The surface this antibody covers has two parts: a helix that displays isoleucines among lysines, and neighbouring strands that carry glutamates and aromatic rings. It belongs to uS8, a small ribosomal subunit protein from flowering plants.

Here is the target: MVRISVLNDALKSMFNAEKRGKRQVMIRPSSKVIIKFLIVMQKHGYIGEFEYVDDHRSGKIVVELNGRLNKCGVISPRFDVGVKEIEGWTARLLPSRQFGYIVLTTSAGIMDHEEARRKNVGGKVLGFFY

And here is our starting Fv: VH: QVQLQESGPGLVKPSETLSLTCTVSGFSIDFHFWHWVRQAPGKGLEWLGVILDEENKWYNTPFTSRLTISVDTSKNQFSLKLSSVTAADTAVYYCARYGNFGLSHWGQGTLVTVSS VL: EIVLTQSPDFQSVTPKEKVTITCRASQSVDYRLHWYQQKPDQSPKLLIKHASELMSGIPSRFSGSGSGTDFTLTINSLEAEDAATYYCQQSYGFRSTFGQGTKLEIK

The two are predicted to dock like this:
């Protein structure tokens, strides 16, 4: 059985809340990976603002939804992806080349596939959103 | 319960670097967006920048060449450095925390005067 | 850069009157517009978030409205303690900006 990741639960919660038309979703527990994934989503306007709430445990994140998130998900396992292979992944995961984003973890940080291409870095696939 | 306190020299000479530290108490600095805002005497609020961590920081456009915001999680502090200051940089400098989807917590502010 | 323009710059007001302050954004900020009150020699205080959501502990005489580019702060029955400077702030994206401020004085 594949272990369910904290990131996977967070993205499922966001997708389900967006489908239900909710304006906010609470994510628990928080993690640095989740926050960095959310930054990429916010940079592209797929979510509104978000904020970490210290509950003196594992923490919570409140995310504002703006109706623009059609789908998001985690890719498991985290496949290695070189810069040359990014195009193939966009074709597999995204509805088109100009719509949606793949999120990578790289030696230069967590970023979308366009930033990874610009920086000429590869890494591991974390997930996608569109 | 969250307390923010600005500290640093109150007087800085022109062309030198203005350096301030915001000490956060009662709360961990991790996972929050930390802002610097300034206000020249008799003038309005001017947003300077925000930091989440060293990989995620954003500056107000006019300040991108002179401004550095840094965070030190081990000291629970974040800092501001503004290089090549002039009299126009004389202001009260505030640190603030993003919370409840706004700048909900502010330091008391510290006046920095740029003068010979 | 998103520029916020407030109107008026100054207003002298009699207590108990209704006061309206506007904030216009140079491009849409959706509902990510916030209002702050600053009294002399004090730090700014968040009054209203997301255009219309009143913060806890703020008197109900304060209200906000608008979305997109045009926003309004209303004080329905001005109290003497409301003499202050008011700022709008946008948080659309990671780079924020403030309006130039509106100073309210009591006659």

Binder residues carry H: or L: for the heavy or light chain, numbered sequentially along each, and target residues have no prefix. Every structure and outcome here is a computed prediction, untested by experiment. Each step mutates the best design so far.

We begin with H:H32->M and L:Y31->E. The histidine rests against Y52, and the tyrosine hydrogen-bonds to E64. Note that the pair weakens predicted affinity. Methionine still reaches Y52, while the glutamate trades E64 for a salt bridge with R23. Losing the histidine ring or the E64 bond may outweigh that gain.

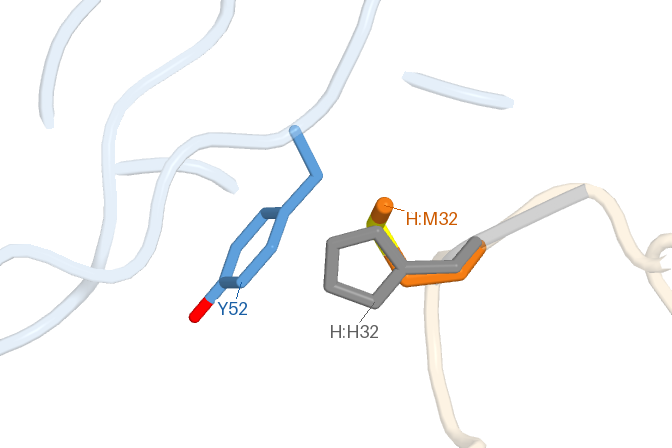
Here is H:H32->M beside Y52, with the old side chain gray, the new one orange and the target's residues blue. Here and below, any dashes link polar atoms that lie close in one sampled model; the text counts only contacts that most of the models share.

Next comes H:G99->N, at a glycine that only grazes E51. Its effect on binding is a probable impairment, and a large one. The complex can no longer be placed reliably, and so faint a contact doesn't explain why.

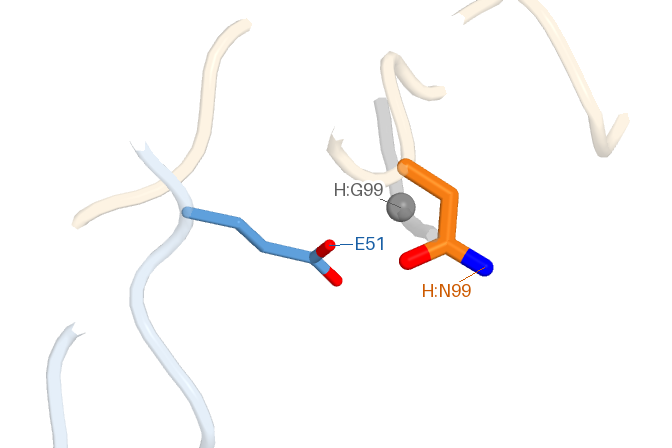
We see H:G99->N next to E51.

Now take H:F27->R and L:F94->I. The first ring lies against D54, the second against I39, Q42 and K43 on the helix. This pair is worth a look because it severely impairs modelled binding. No dependable pose emerges, and the loss of either ring could be responsible.

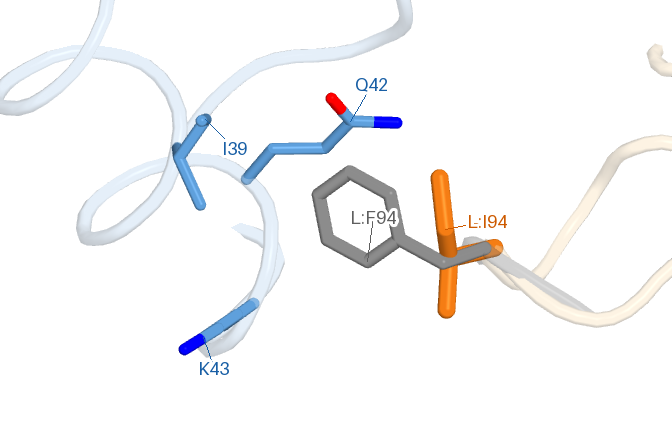
L:F94->I is laid onto the earlier pose, near I39, Q42 and K43.

H:N100->H and H:F101->K change two residues that make backbone hydrogen bonds to E51. The phenylalanine also nestles among E49, F50, E51, V62 and E64. The predicted outcome is a large loss of affinity, with no clear docking. Lysine may be a poor substitute for that ring despite the nearby acids, though its effect isn't isolated.

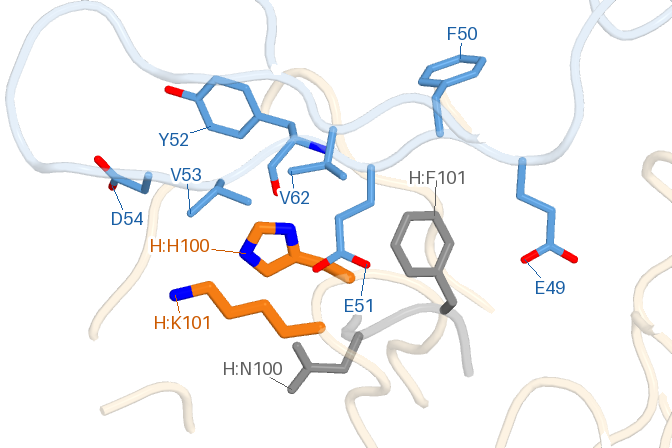
H:N100->H and H:F101->K are overlaid on the earlier pose, by E49 through D54 and V62.

We move to H:N100->R, at that same E51 backbone bond, and L:H34->S, where histidine brushes E49. Together they render the binder less potent in the prediction. The backbone bond survives, but serine makes no lasting contact, H:Y98 stops packing against E51, and H:F101 loses E64. The heavy chain's third loop probably sits less snugly.

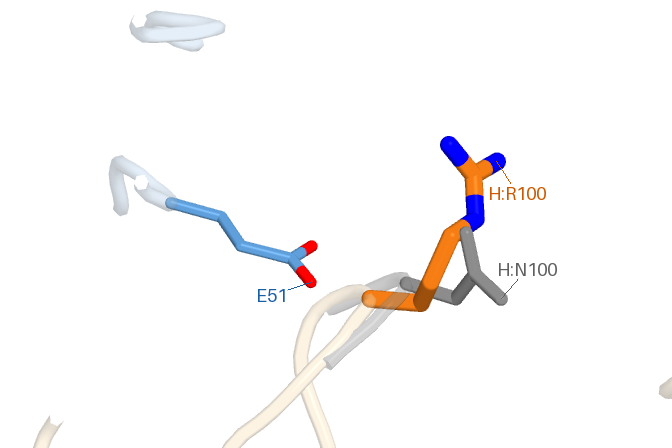
H:N100->R appears with E51.

Consider L:E53->W and L:F94->D. The glutamate has no regular partner on the target, while the phenylalanine covers I39, Q42 and K43. Note that predicted affinity falls sharply, and the pose becomes uncertain. A short, charged aspartate plausibly suits I39 poorly, though the tryptophan may contribute.

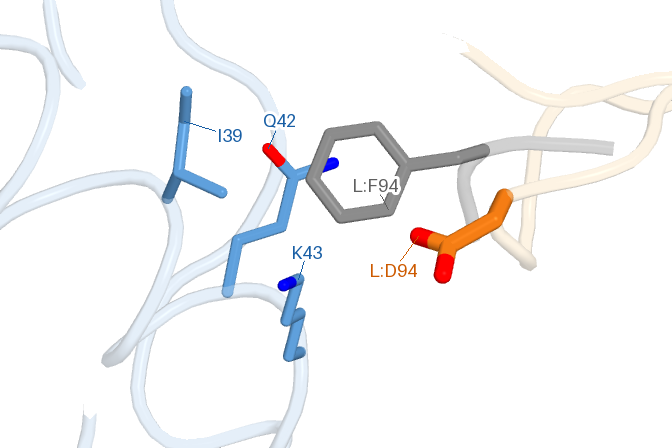
L:F94->D is placed on the earlier pose, beside I39, Q42 and K43.

H:F101->D changes only the ring lying across the strands at F50 and V62. On this target, that is a probable impairment of large size. No reliable complex forms in the model. Aspartate presumably gives up broad packing while bringing negative charge toward three glutamates.

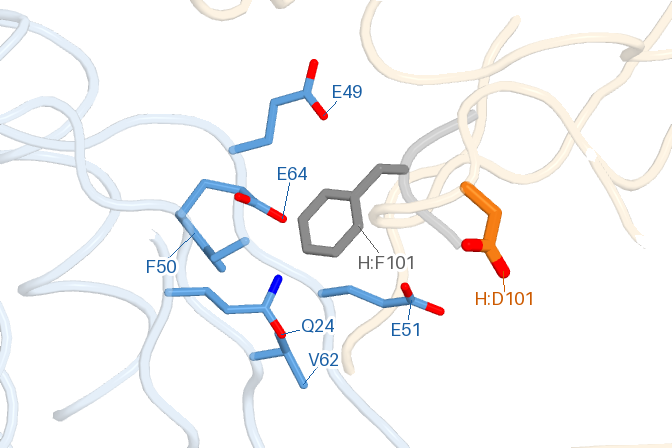
H:F101->D is shown among E49, F50, E51, V62 and E64.

The next step pairs H:F31->M, whose ring touches K32, I35 and Y52, with H:G99->M, at the edge of E51. It deserves a look because predicted binding hardly moves, so we keep the starting design. H:M31 holds the same three partners, H:D30 gains a salt bridge to K32, and H:Y98 loses its E51 packing. Since methionine is tolerated at H:99 here, bulk alone seems not to explain the asparagine result.

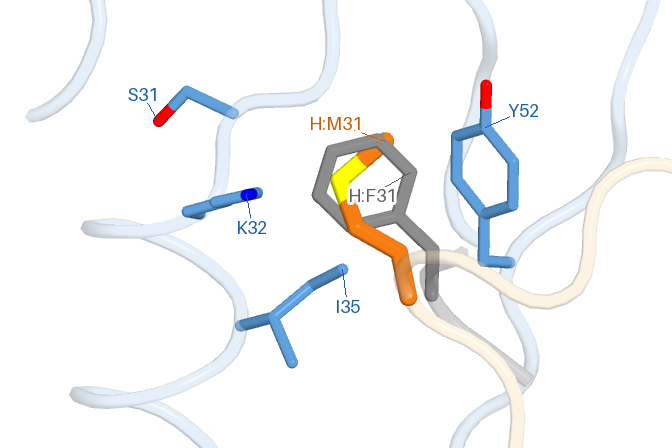
Around H:F31->M are S31, K32, I35 and Y52.

H:N56->Y and L:F94->V both alter residues touching I39, with the phenylalanine also reaching Q42 and K43. The prediction is a steep loss of affinity, without a trustworthy pose. Tyrosine might crowd the helix, or valine might cover too little of it.

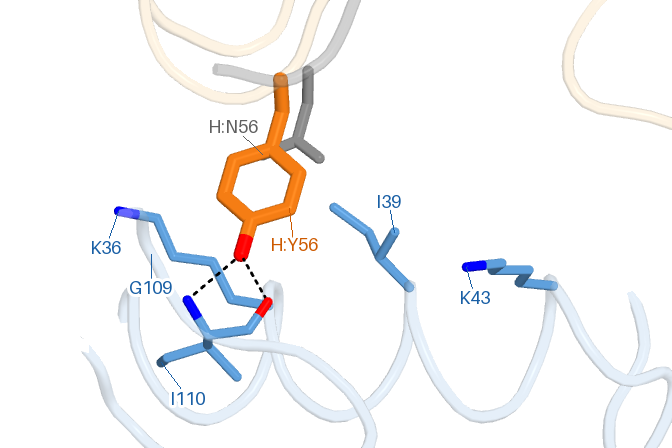
H:N56->Y is drawn with K36, I39, K43, G109 and I110.

H:H32->L replaces just the histidine against Y52. It renders the modelled binder far less potent, and the docking is unresolved. Methionine here was also part of a setback, so Y52 may prefer a flat, polar ring to an aliphatic neighbour.

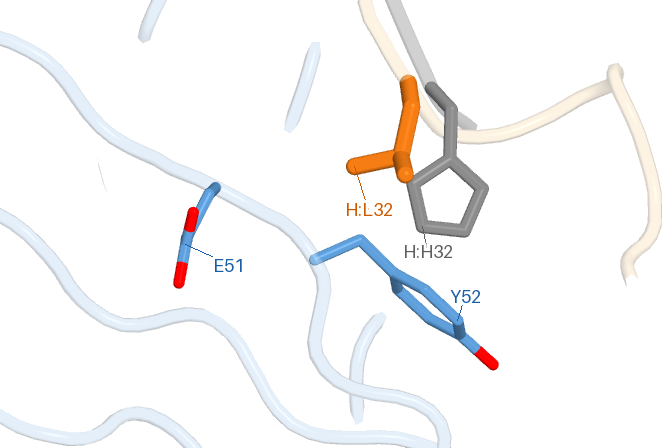
We see H:H32->L beside E51 and Y52.

Now come L:Y31->R and L:R32->Y. The old tyrosine hydrogen-bonds to E64, and the old arginine leans on E49. Note that this swap improves predicted affinity, making it the best design so far. L:R31 forms a salt bridge with E64, L:Y32 lies over G48 and E49, and L:H50 gains a hydrogen bond to E49. Charge pairing and wider packing may both help, and we carry both mutations forward.

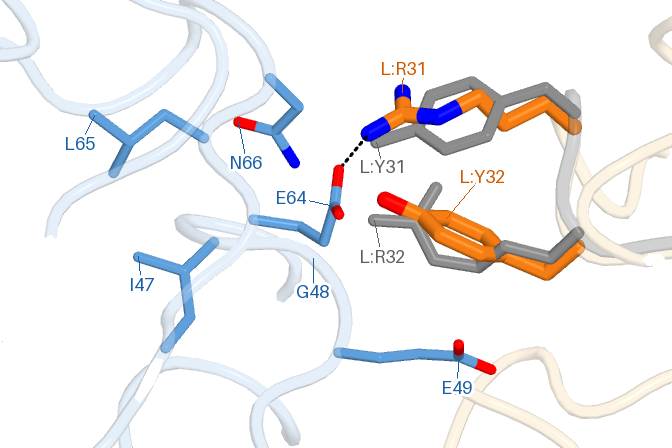
L:Y31->R and L:R32->Y appear near G48, E49 and E64.

On that background we try H:E55->L and H:F101->R. The glutamate pairs with K36, and the phenylalanine spans the strands. For binding, this is a probable and severe impairment, with no settled pose. A salt-bridge partner and a packing ring disappear together, and either could matter.

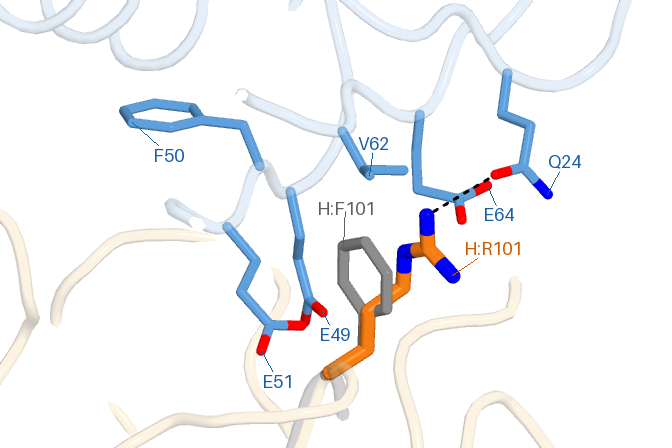
H:F101->R is shown with E49, F50, E51, V62 and E64.

H:N56->Y and H:N100->L replace two asparagines, one against I39 and one bonded through the backbone to E51. They merit a look because computed binding drops steeply. The pose is too uncertain to read contacts from. Crowding by the tyrosine is again possible, but again it has company.

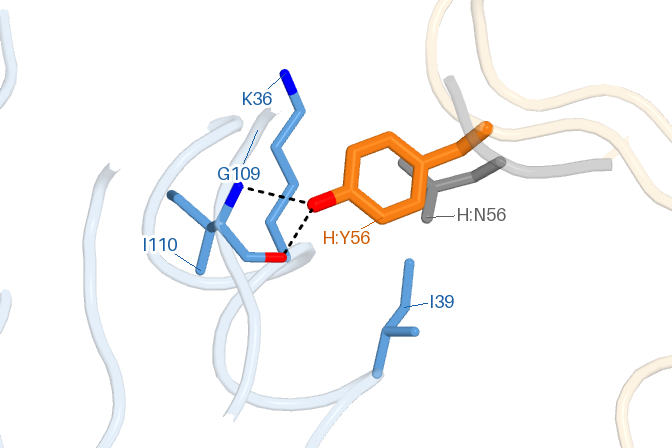
Near H:N56->Y are K36, I39, G109 and I110.

H:F101->Y adds a single hydroxyl to the ring among E49, F50, E51, V62 and E64. The predicted outcome is a large affinity loss, with no convincing placement. I infer that this site fits phenylalanine closely and has little tolerance for a polar tip or a charge.

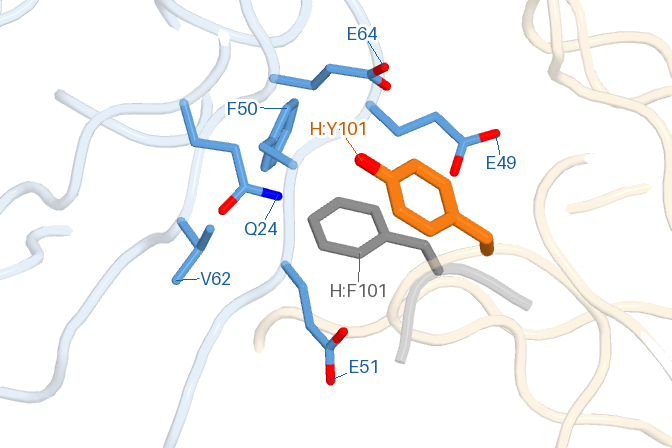
H:F101->Y is drawn among Q24, E49, F50, E51, V62 and E64.

H:Y98->K changes a tyrosine that hydrogen-bonds to E49 and lies against E49 and E51. It renders the binder more potent in the model, and we carry it forward. Lysine makes a salt bridge with E49 and a hydrogen bond to the F50 backbone. A flexible, positive side chain likely complements this acidic strand better.

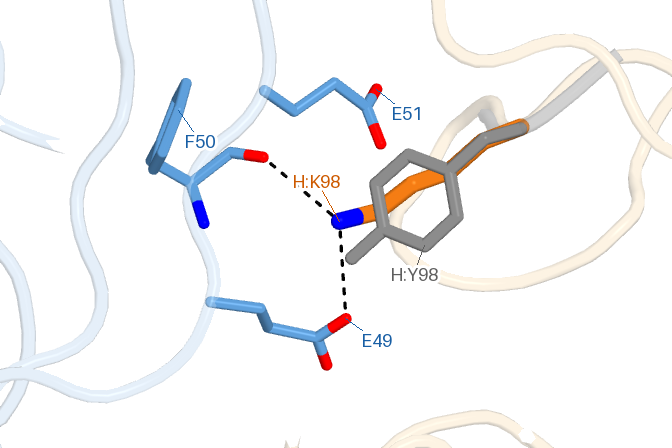
H:Y98->K appears beside E49, F50 and E51.

Then we have H:L52->F and L:E53->T. The leucine touches I39, and the glutamate has no consistent target contact. Note that predicted affinity improves, so both join the best design so far. Phenylalanine reaches I35 and K36 as well as I39, while threonine finds no steady partner. Broader helix coverage is the likelier reason, although neither mutation is tested alone.

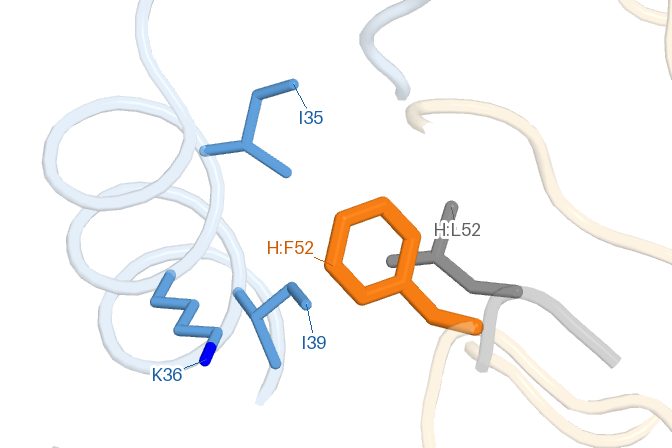
H:L52->F is shown with I35, K36 and I39.

Now take H:N56->W and L:H50->Y. The asparagine touches I39, while the histidine hydrogen-bonds to E49 and rests on E64. The result for binding is a probable impairment, and a heavy one. Tryptophan reaches K36, I39 and V40, and tyrosine hydrogen-bonds to E64, but H:F101 loses its F50 packing and its backbone bond to E51. Extra helix contact may come at the expense of the grip on the strands, and we keep neither mutation.

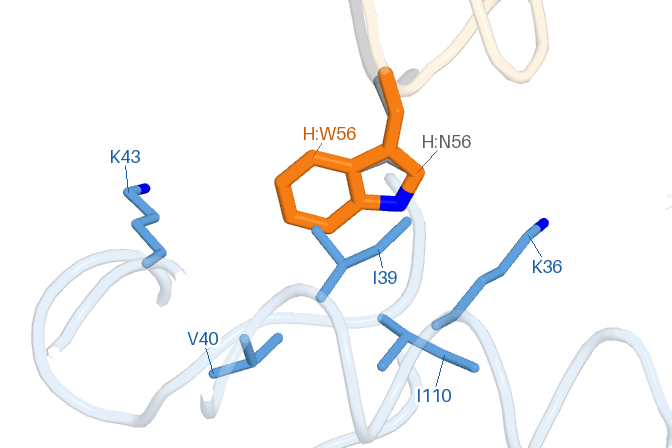
Around H:N56->W are K36, I39, V40, K43 and I110.

The best design overall carries L:Y31->R, L:R32->Y, H:Y98->K, H:L52->F and L:E53->T. It is predicted to bind far better than the start, with a confidently modelled interface.

Here is its sequence: VH: QVQLQESGPGLVKPSETLSLTCTVSGFSIDFHFWHWVRQAPGKGLEWLGVIFDEENKWYNTPFTSRLTISVDTSKNQFSLKLSSVTAADTAVYYCARKGNFGLSHWGQGTLVTVSS VL: EIVLTQSPDFQSVTPKEKVTITCRASQSVDRYLHWYQQKPDQSPKLLIKHASTLMSGIPSRFSGSGSGTDFTLTINSLEAEDAATYYCQQSYGFRSTFGQGTKLEIK

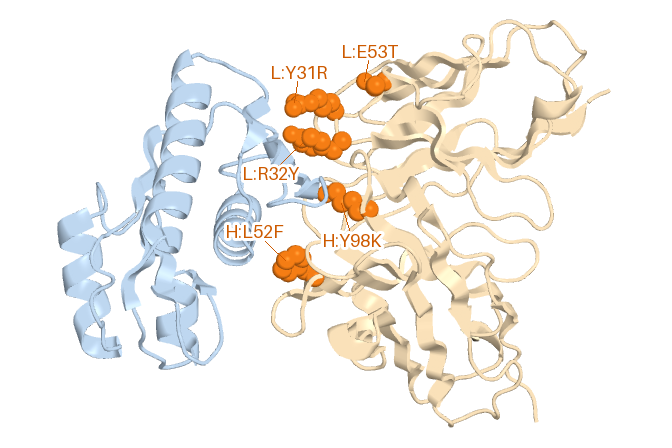
The whole final complex shows the target in pale blue, the binder in pale orange and the changed side chains as orange spheres.

So what does this target want? On the strands, the predictions favor phenylalanine at H:101, with the backbone bonds from H:100 and H:101 to E51 intact. Around that core they favor positive partners for the glutamates: lysine at H:98 for E49, and arginine at L:31 for E64, together with tyrosine at L:32. On the helix, they favor aromatic cover of I39 from H:F33, H:F52, H:W58 and L:F94, with acids at H:30, H:53 and H:55 meeting K32 and K36. Beside Y52, they favor keeping histidine at H:32.

The predictions argue against charge or a hydroxyl at H:101, leucine at H:32 and asparagine at H:99. More tentatively, because those mutations always come in pairs, they argue against large rings at H:56 and against replacing H:N100 or L:F94.